# Mutating a nanobody against an OmpA-like domain

The target was an OmpA-like domain-containing protein from Gammaproteobacteria.

Target sequence: MNSFHGVLEEIRIEGHTSSIWVGASEEDAYFFNMKLSQDRTNAVLTYVHFTEDDSDMRKWIRKNVAAAGYSSSRLILTKDGLEDRERSRRVDFKVVTNAETQIRKILTE

Starting nanobody, numbered sequentially rather than by an antibody scheme: QVQLVETGGGLVQPGGSLRLSCTASGFTISGKPMTWYRQAPGKQRELVAVILGYSGSPNYTDSVRGRFTISRDNTKNMVYLQMNSLKPEDTAVYYCNVYDSDSWGQGTQVTVSS

In silico complex, binder last:
Amino acid sequence: MNSFHGVLEEIRIEGHTSSIWVGASEEDAYFFNMKLSQDRTNAVLTYVHFTEDDSDMRKWIRKNVAAAGYSSSRLILTKDGLEDRERSRRVDFKVVTNAETQIRKILTE
Amino acid sequence: QVQLVETGGGLVQPGGSLRLSCTASGFTISGKPMTWYRQAPGKQRELVAVILGYSGSPNYTDSVRGRFTISRDNTKNMVYLQMNSLKPEDTAVYYCNVYDSDSWGQGTQVTVSS
Repeated sequence: MNSFHGVLEEIRIEGHTSSIWVGASEEDAYFFNMKLSQDRTNAVLTYVHFTEDDSDMRKWIRKNVAAAGYSSSRLILTKDGLEDRERSRRVDFKVVTNAETQIRKILTE
Repeated sequence: QVQLVETGGGLVQPGGSLRLSCTASGFTISGKPMTWYRQAPGKQRELVAVILGYSGSPNYTDSVRGRFTISRDNTKNMVYLQMNSLKPEDTAVYYCNVYDSDSWGQGTQVTVSS
């Protein structure tokens, strides 16, 4: 089996927030929420790393796992198109691959 | 049951200093972003400072940056605001809160007057 390591670009821990911060302008809320989203994903990555006892797995985590803050740029909406603040406040794990790009290179030039 | 009690306000001269304290009860502040707000007479409540829950990294609005310092003591369940180089424009009732909470304490009055 060709290992997933050859296709995997990263596992991304994504931090997301609602659009508001009480008492702040829209612009200030975005940047305060950016810092908040980054703080959460860094805490998650730190926890995942130090919970693992195996040094080779720790090296793998440092190479392949990324933490990113998105602030309020990826809101979850209700069916009516309004912001769902509770669902927007979340931490997601995403597997990012380059499989499509590698397949395209093989099929074309 | 969530309660936030602000203390340490008072009357000071311009250029003076005050240290505000916030005691939280009914929840632990550990891991939660904590904030200071202020409300001057006739104005809406405005954000002053934030301290992040995990890193403890602070952030400030431009009007107080370099003069105010937010800090936390998770073991005492307390948040602080050290206010230096106070100006009359800092006169307000100061409130602490946990991020994204609708519950407010009574606040503590800060008055900067010569």

All structures and outcomes here were predicted, not measured, and real binding may differ.

## 1. L52Y+S57W

In the binder's CDR2, Leu52 rested against the target's helical Lys35, Leu36 and Asp39, while Ser57 made no lasting contact. L52Y+S57W was expected to raise affinity, and became the incumbent, the best design so far. Tyr52 traded Asp39 for target Trp21 and a hydrogen bond to the Phe32 backbone, and Trp57 lay against Lys35. The larger rings probably buried more surface, though neither was tested alone.

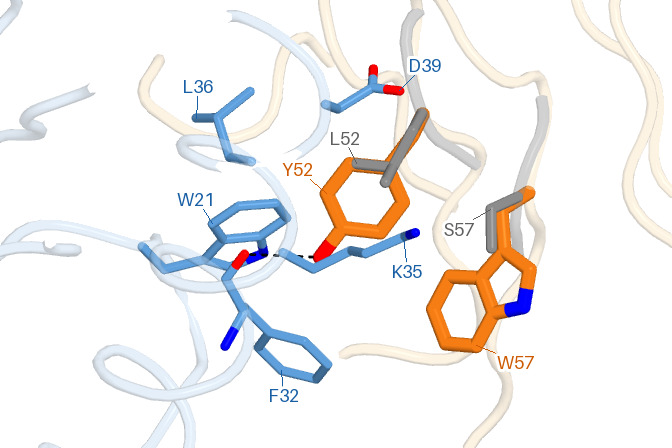
L52Y+S57W, with old side chains gray, new ones orange, and target Trp21, Phe32, Lys35, Leu36 and Asp39 blue. Each close-up shows one of several predicted models, with close polar atoms joined by dashes; the text follows the consensus of the predictions, so the two can differ.

## 2. Y52W+Y54F

Binder Tyr52 touched target Trp21, Phe32, Lys35 and Leu36. Tyr54, also in CDR2, lay along target Asp39, Arg40 and Ala43, its backbone hydrogen-bonded to Asp39. With both mutations, the binder was predicted to bind far worse. No reliable pose emerged, so contacts could not explain the loss.

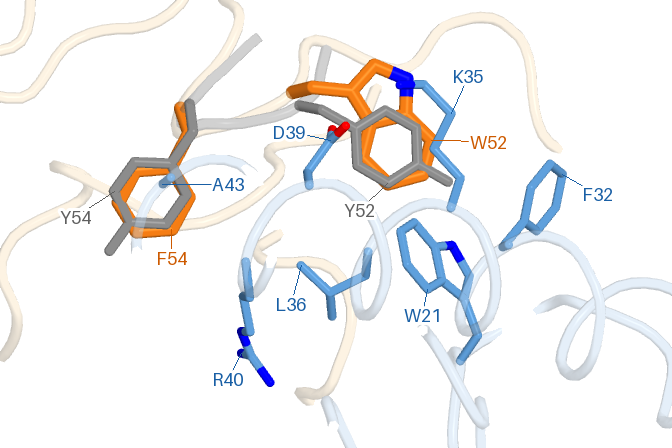
Y52W+Y54F near target Trp21, Phe32, Leu36 and Asp39.

## 3. Y54P+S55A

The binder's Tyr54 and Ser55 both hydrogen-bonded to target Asp39, serine through backbone and side chain. Carrying Y54P+S55A, the binder engaged the target much less readily in the model, and could not be placed with confidence. Proline lacks a backbone NH and alanine a hydroxyl, so the pair plausibly removed donors that the carboxylate needed.

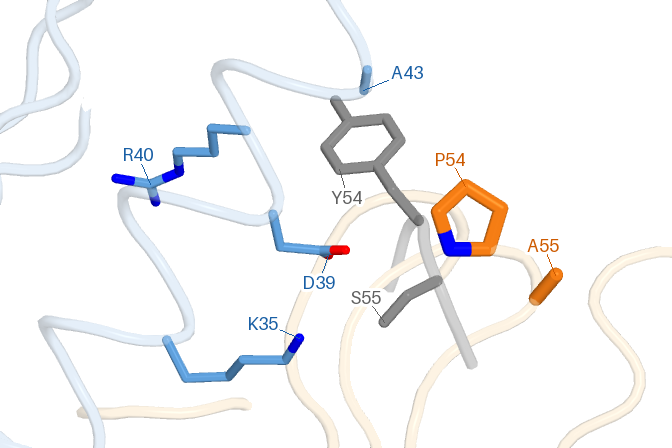
Y54P+S55A laid onto the earlier design's pose, beside target Asp39, Arg40 and Ala43.

## 4. Y52E

The ring of binder Tyr52 covered target Trp21, Lys35 and Leu36. Predicted binding after Y52E deteriorated sharply. Glu52 kept only Lys35 and sat close to target Asp39, while binder Trp57 lost its contact. Charge repulsion and lost hydrophobic packing were the likely causes.

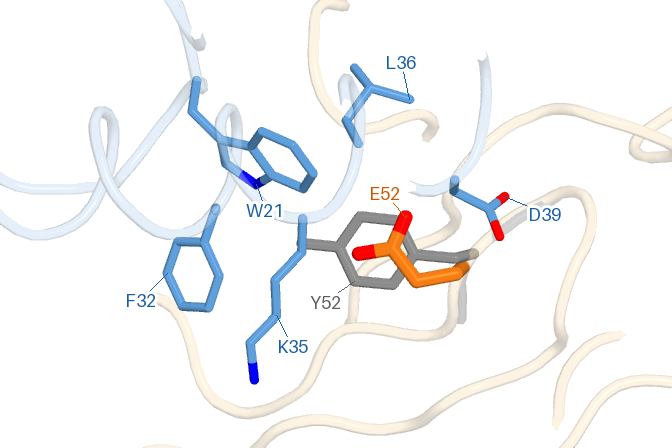
Y52E among target Trp21, Lys35, Leu36 and Asp39.

## 5. Y52L+P58T

Binder Tyr52 reached target Trp21 and Phe32 as well as Lys35 and Leu36, whereas CDR2's Pro58 had no steady partner. Y52L+P58T was expected to raise affinity, and became the incumbent. The restored Leu52 again met Lys35, Leu36 and Asp39, and Thr58 made no steady contact. Binder Trp57 gained target Phe32, and binder Thr35 hydrogen-bonded to Trp21. The loop may have settled differently, but the mutations' shares could not be separated.

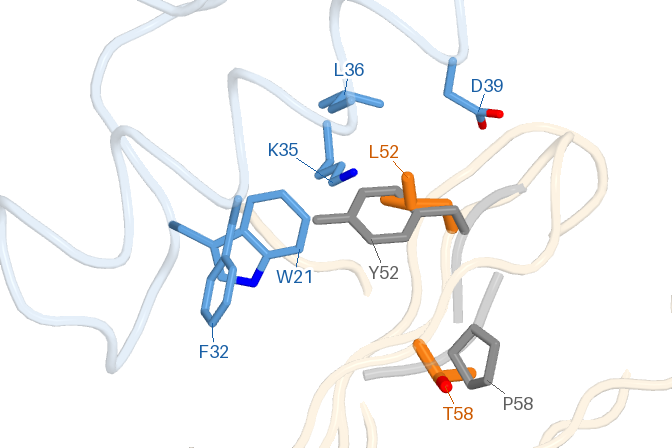
Y52L+P58T with target Trp21, Phe32, Lys35, Leu36 and Asp39.

## 6. Y99T+D100Q

In the binder's CDR3, Tyr99 packed against target Trp21 and Leu36, hydrogen-bonded to Arg40 and paired backbones with Val22. Its neighbor Asp100 formed a salt bridge with target Arg89. With both mutations, the binder was predicted to bind worse. Thr99 lost steady contact, and Gln100 turned to target Ile20, touching it and bonding to its backbone. That apparently did not repay the lost ring and charge pair.

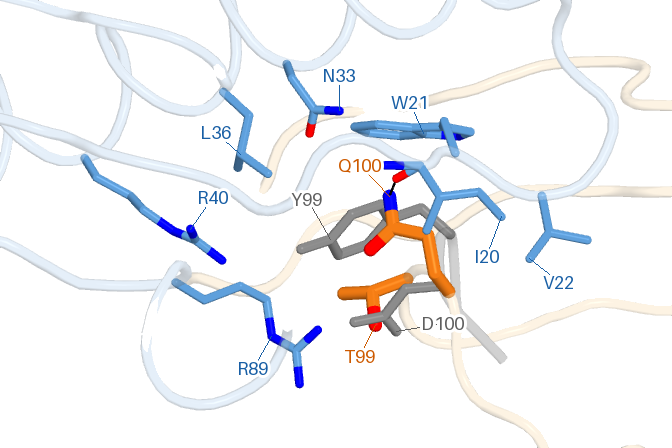
Y99T+D100Q near target Ile20, Trp21, Leu36 and Arg89.

## 7. Y54I

Binder Tyr54 touched target Asp39 and Ala43, with a backbone hydrogen bond to Asp39. Carrying Y54I, the binder engaged the target about as readily in the model, and the incumbent stayed. Ile54 lost the bond but leaned on target Arg40 and Ala43, suggesting that nonpolar bulk could serve here without a ring.

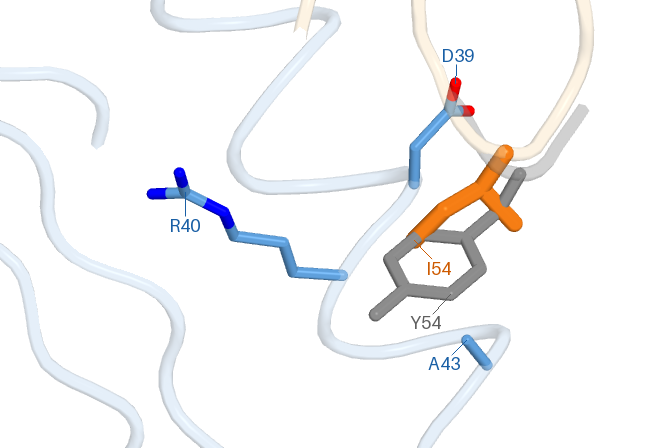
Y54I beside target Asp39, Arg40 and Ala43.

## 8. Y54F

This mutation removed only the hydroxyl of binder Tyr54, which sat against target Asp39 and Ala43. Predicted binding remained comparable, and the incumbent was kept. Phe54 retained the backbone bond and touched Asp39, Arg40 and Ala43. The hydroxyl seemed dispensable, which cast suspicion on an oversized Trp52 in variant 2.

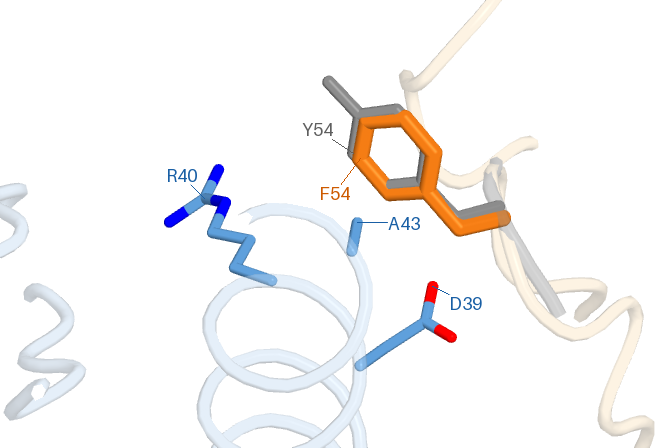
Y54F beside target Asp39, Arg40 and Ala43.

## 9. Y99F

The same hydroxyl was removed from binder Tyr99, which packed against target Trp21 and Leu36 and bonded to Val22 and Arg40. Y99F was expected to lower affinity greatly. Phe99 kept the packing but neither hydrogen bond, and binder Trp104 lost Val22. Here the hydroxyl may have helped position CDR3.

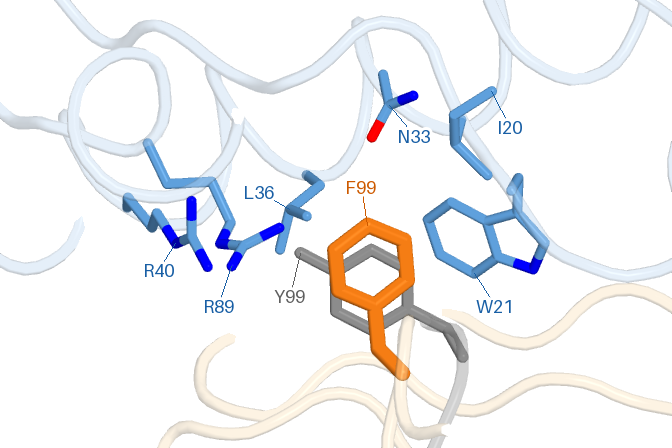
Y99F with target Trp21, Leu36 and Arg40.

## 10. V50F

Val50, in the binder's CDR2, touched two target aromatics, Trp21 and Phe32. With V50F, the binder was predicted to bind better, and this variant became the incumbent. Phe50 kept both partners, although binder Thr35 lost its bond to Trp21 and Leu47 lost target Gly23 and Phe32. A ring probably filled the space between the aromatics more completely.

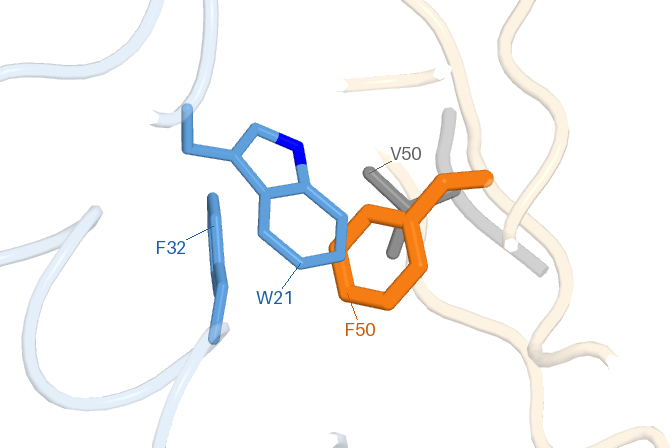
V50F against target Trp21 and Phe32.

## 11. F50V+W57S

Binder Phe50 contacted target Trp21 and Phe32, and Trp57 contacted Lys35. With both returned to their starting residues, the binder engaged the target much less readily in the model. Val50 reached only Trp21, Ser57 had no stable partner, and binder Leu52 lost target Leu36. Shrinking both side chains likely loosened the hydrophobic packing.

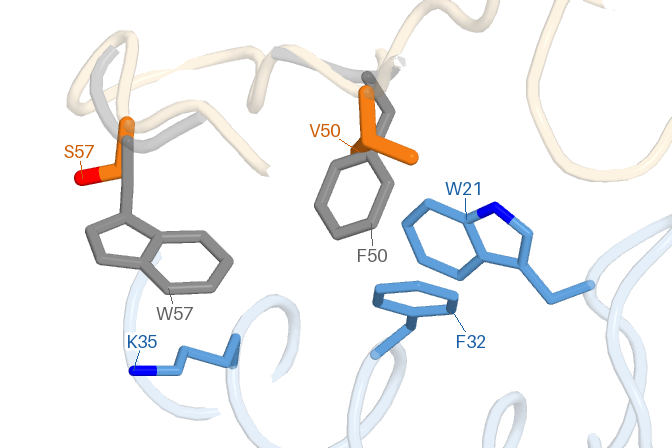
F50V+W57S with target Trp21, Phe32 and Lys35.

## 12. F50L

The binder's Phe50 ring lay against target Trp21 and Phe32. Predicted binding after F50L deteriorated. Leu50 touched the same pair, and binder Thr35 regained its bond to Trp21, so the contacts alone did not explain this. As with valine, an aliphatic group may have fitted the two rings less well.

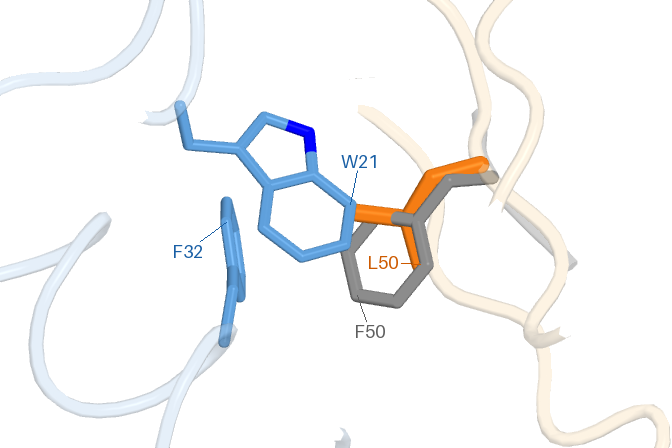
F50L against target Trp21 and Phe32.

## 13. Y99M+D100Y

Binder Tyr99 held target Trp21, Leu36 and the Val22 backbone, while Asp100 paired with Arg89. Y99M+D100Y was expected to lower affinity greatly. The model found no dependable pose. Losing both the tyrosine and the salt bridge may have unmoored CDR3, though no contacts could confirm it.

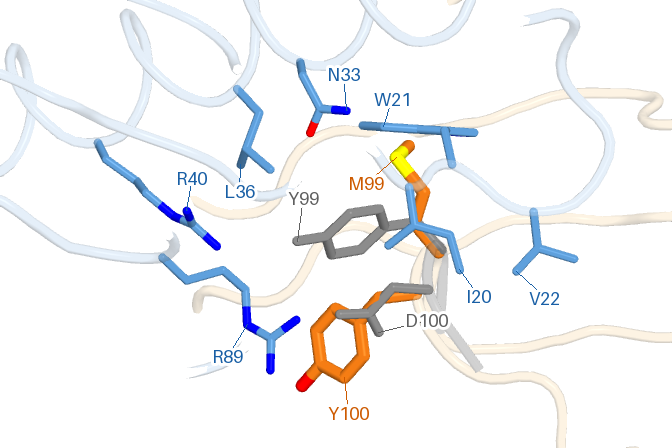
Y99M+D100Y laid onto the earlier design's pose, near target Trp21, Val22, Leu36 and Arg89.

## 14. P33D+Y54L

Pro33, in the binder's CDR1, nestled against target Trp21 and Leu36, and Tyr54 spanned Asp39, Arg40 and Ala43. With both mutations, the binder was predicted to bind far worse. Asp33 gave up its packing for a salt bridge with Arg40, Leu54 kept only Arg40, and binder Tyr99 lost its Val22 bond. Since isoleucine had been tolerated at 54, a charge beside the hydrophobic patch was the likelier, but unproven, cause.

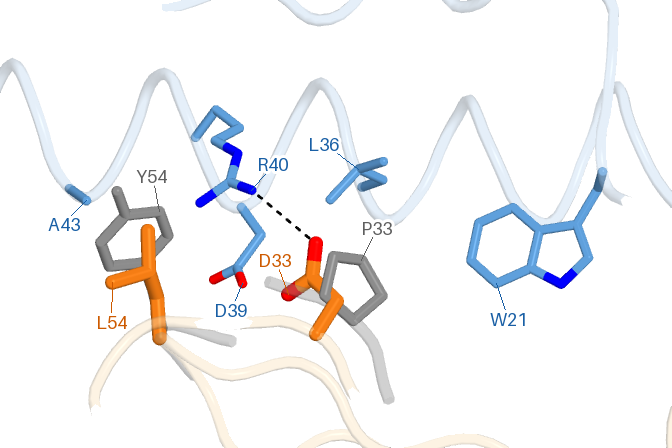
P33D+Y54L with target Trp21, Leu36, Asp39 and Arg40.

## 15. Y99R

Binder Tyr99 lay on target Trp21 and Leu36 and paired backbones with Val22. Carrying Y99R, the binder engaged the target much less readily in the model. Arg99 kept those contacts and added hydrogen bonds to target Ser18, Asn33 and the Ile20 backbone, but came close to target Arg40. Repulsion and loss of the phenol ring probably outweighed the extra bonds.

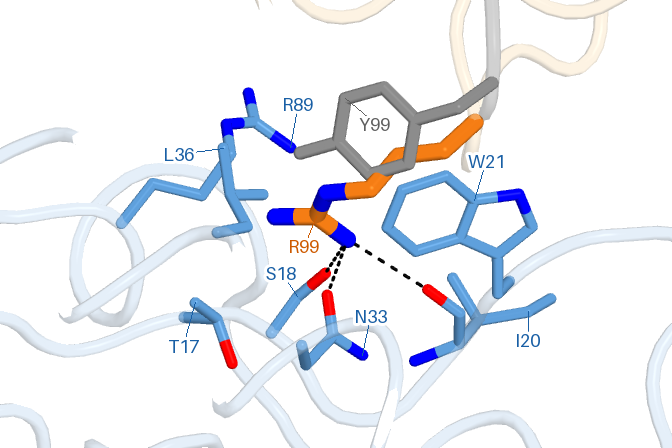
Y99R among target Ser18, Ile20, Trp21, Asn33 and Leu36.

## 16. S55K

Binder Ser55 gripped target Asp39 through backbone and side-chain hydrogen bonds. Predicted binding after S55K deteriorated sharply. Lys55 merely grazed Asp39 and target Asn42. Despite its complementary charge, lysine was probably too long to reproduce serine's close bonding.

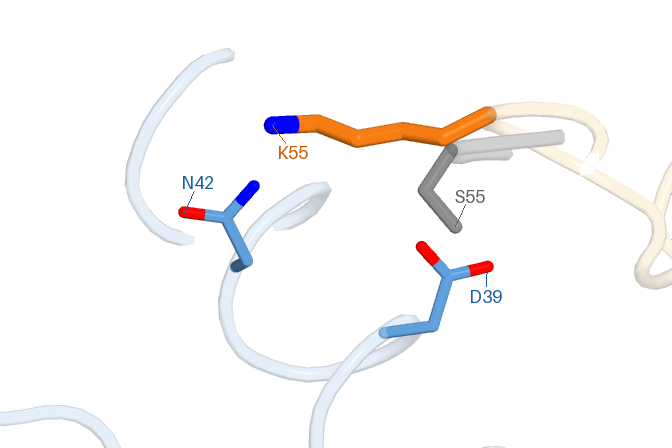
S55K beside target Asp39 and Asn42.

## 17. Y54G

Binder Tyr54 covered target Asp39, Arg40 and Ala43, and its backbone bonded to Asp39. Y54G was expected to lower affinity. Gly54 only brushed Asp39. Together with the tolerated isoleucine and phenylalanine, this suggested that the position needed bulk against the helix.

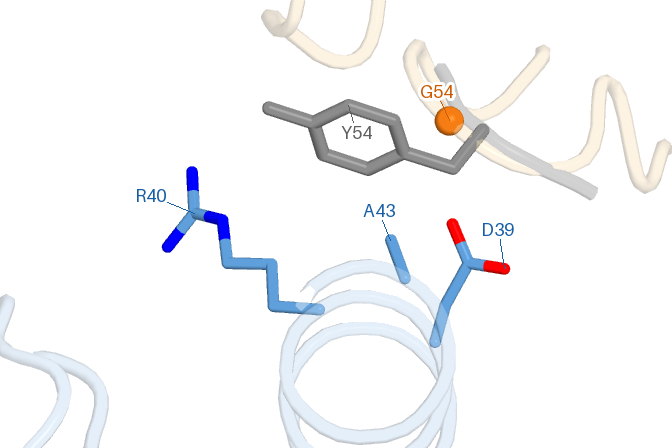
Y54G beside target Asp39, Arg40 and Ala43.

## 18. Y54F+W57G

Binder Tyr54 lay along target Asp39, Arg40 and Ala43, and Trp57 rested on Lys35. With both mutations, the binder was predicted to bind about equally well, and the incumbent stood. Phe54 preserved the tyrosine's contacts, while Gly57 made no lasting ones. Trp57 thus seemed to add little once Phe50 was present.

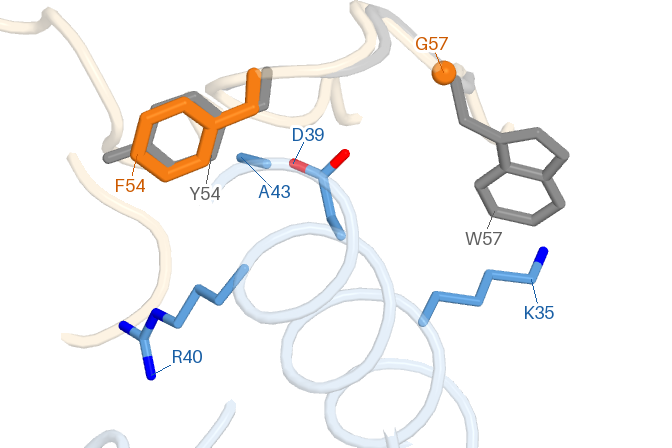
Y54F+W57G with target Lys35, Asp39, Arg40 and Ala43.

## The resulting design and what the target wants

The best design was variant 10, carrying V50F+S57W+P58T. It was predicted to bind far better than the starting nanobody, with a confidently modelled interface.

Final sequence: QVQLVETGGGLVQPGGSLRLSCTASGFTISGKPMTWYRQAPGKQRELVAFILGYSGWTNYTDSVRGRFTISRDNTKNMVYLQMNSLKPEDTAVYYCNVYDSDSWGQGTQVTVSS

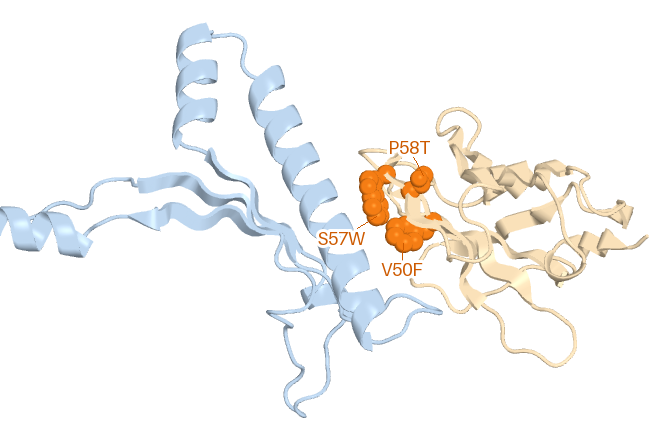
The final complex, with the target pale blue, the binder pale orange, and side chains that differ from the start as orange spheres.

The predictions favored hydrophobic cover for the target's Trp21, Phe32 and Leu36. On the binder, that meant phenylalanine at 50 rather than valine or leucine, with Pro33 and Leu52 alongside. Tyrosine at 52 also appeared workable. In CDR3 they favored Tyr99, hydroxyl included, since every variant replacing it fared worse. Asp100 paired with target Arg89, though it was never changed alone. The framework's Tyr37 and Trp104 contacted target Val22 and went untested.

Along the target helix, the predictions favored a small hydrogen-bond donor, Ser55, facing Asp39, and a bulky residue at binder position 54, where tyrosine, phenylalanine and isoleucine were comparable. Position 57 appeared permissive, and Thr58 had no direct role in the contacts.

They disfavored glutamate at binder position 52 near target Asp39, arginine at 99 near target Arg40, lysine at 55, glycine at 54 and, less certainly, aspartate at 33. Well-fitted packing and the existing polar anchors generally fared better than added charges or hydrogen bonds.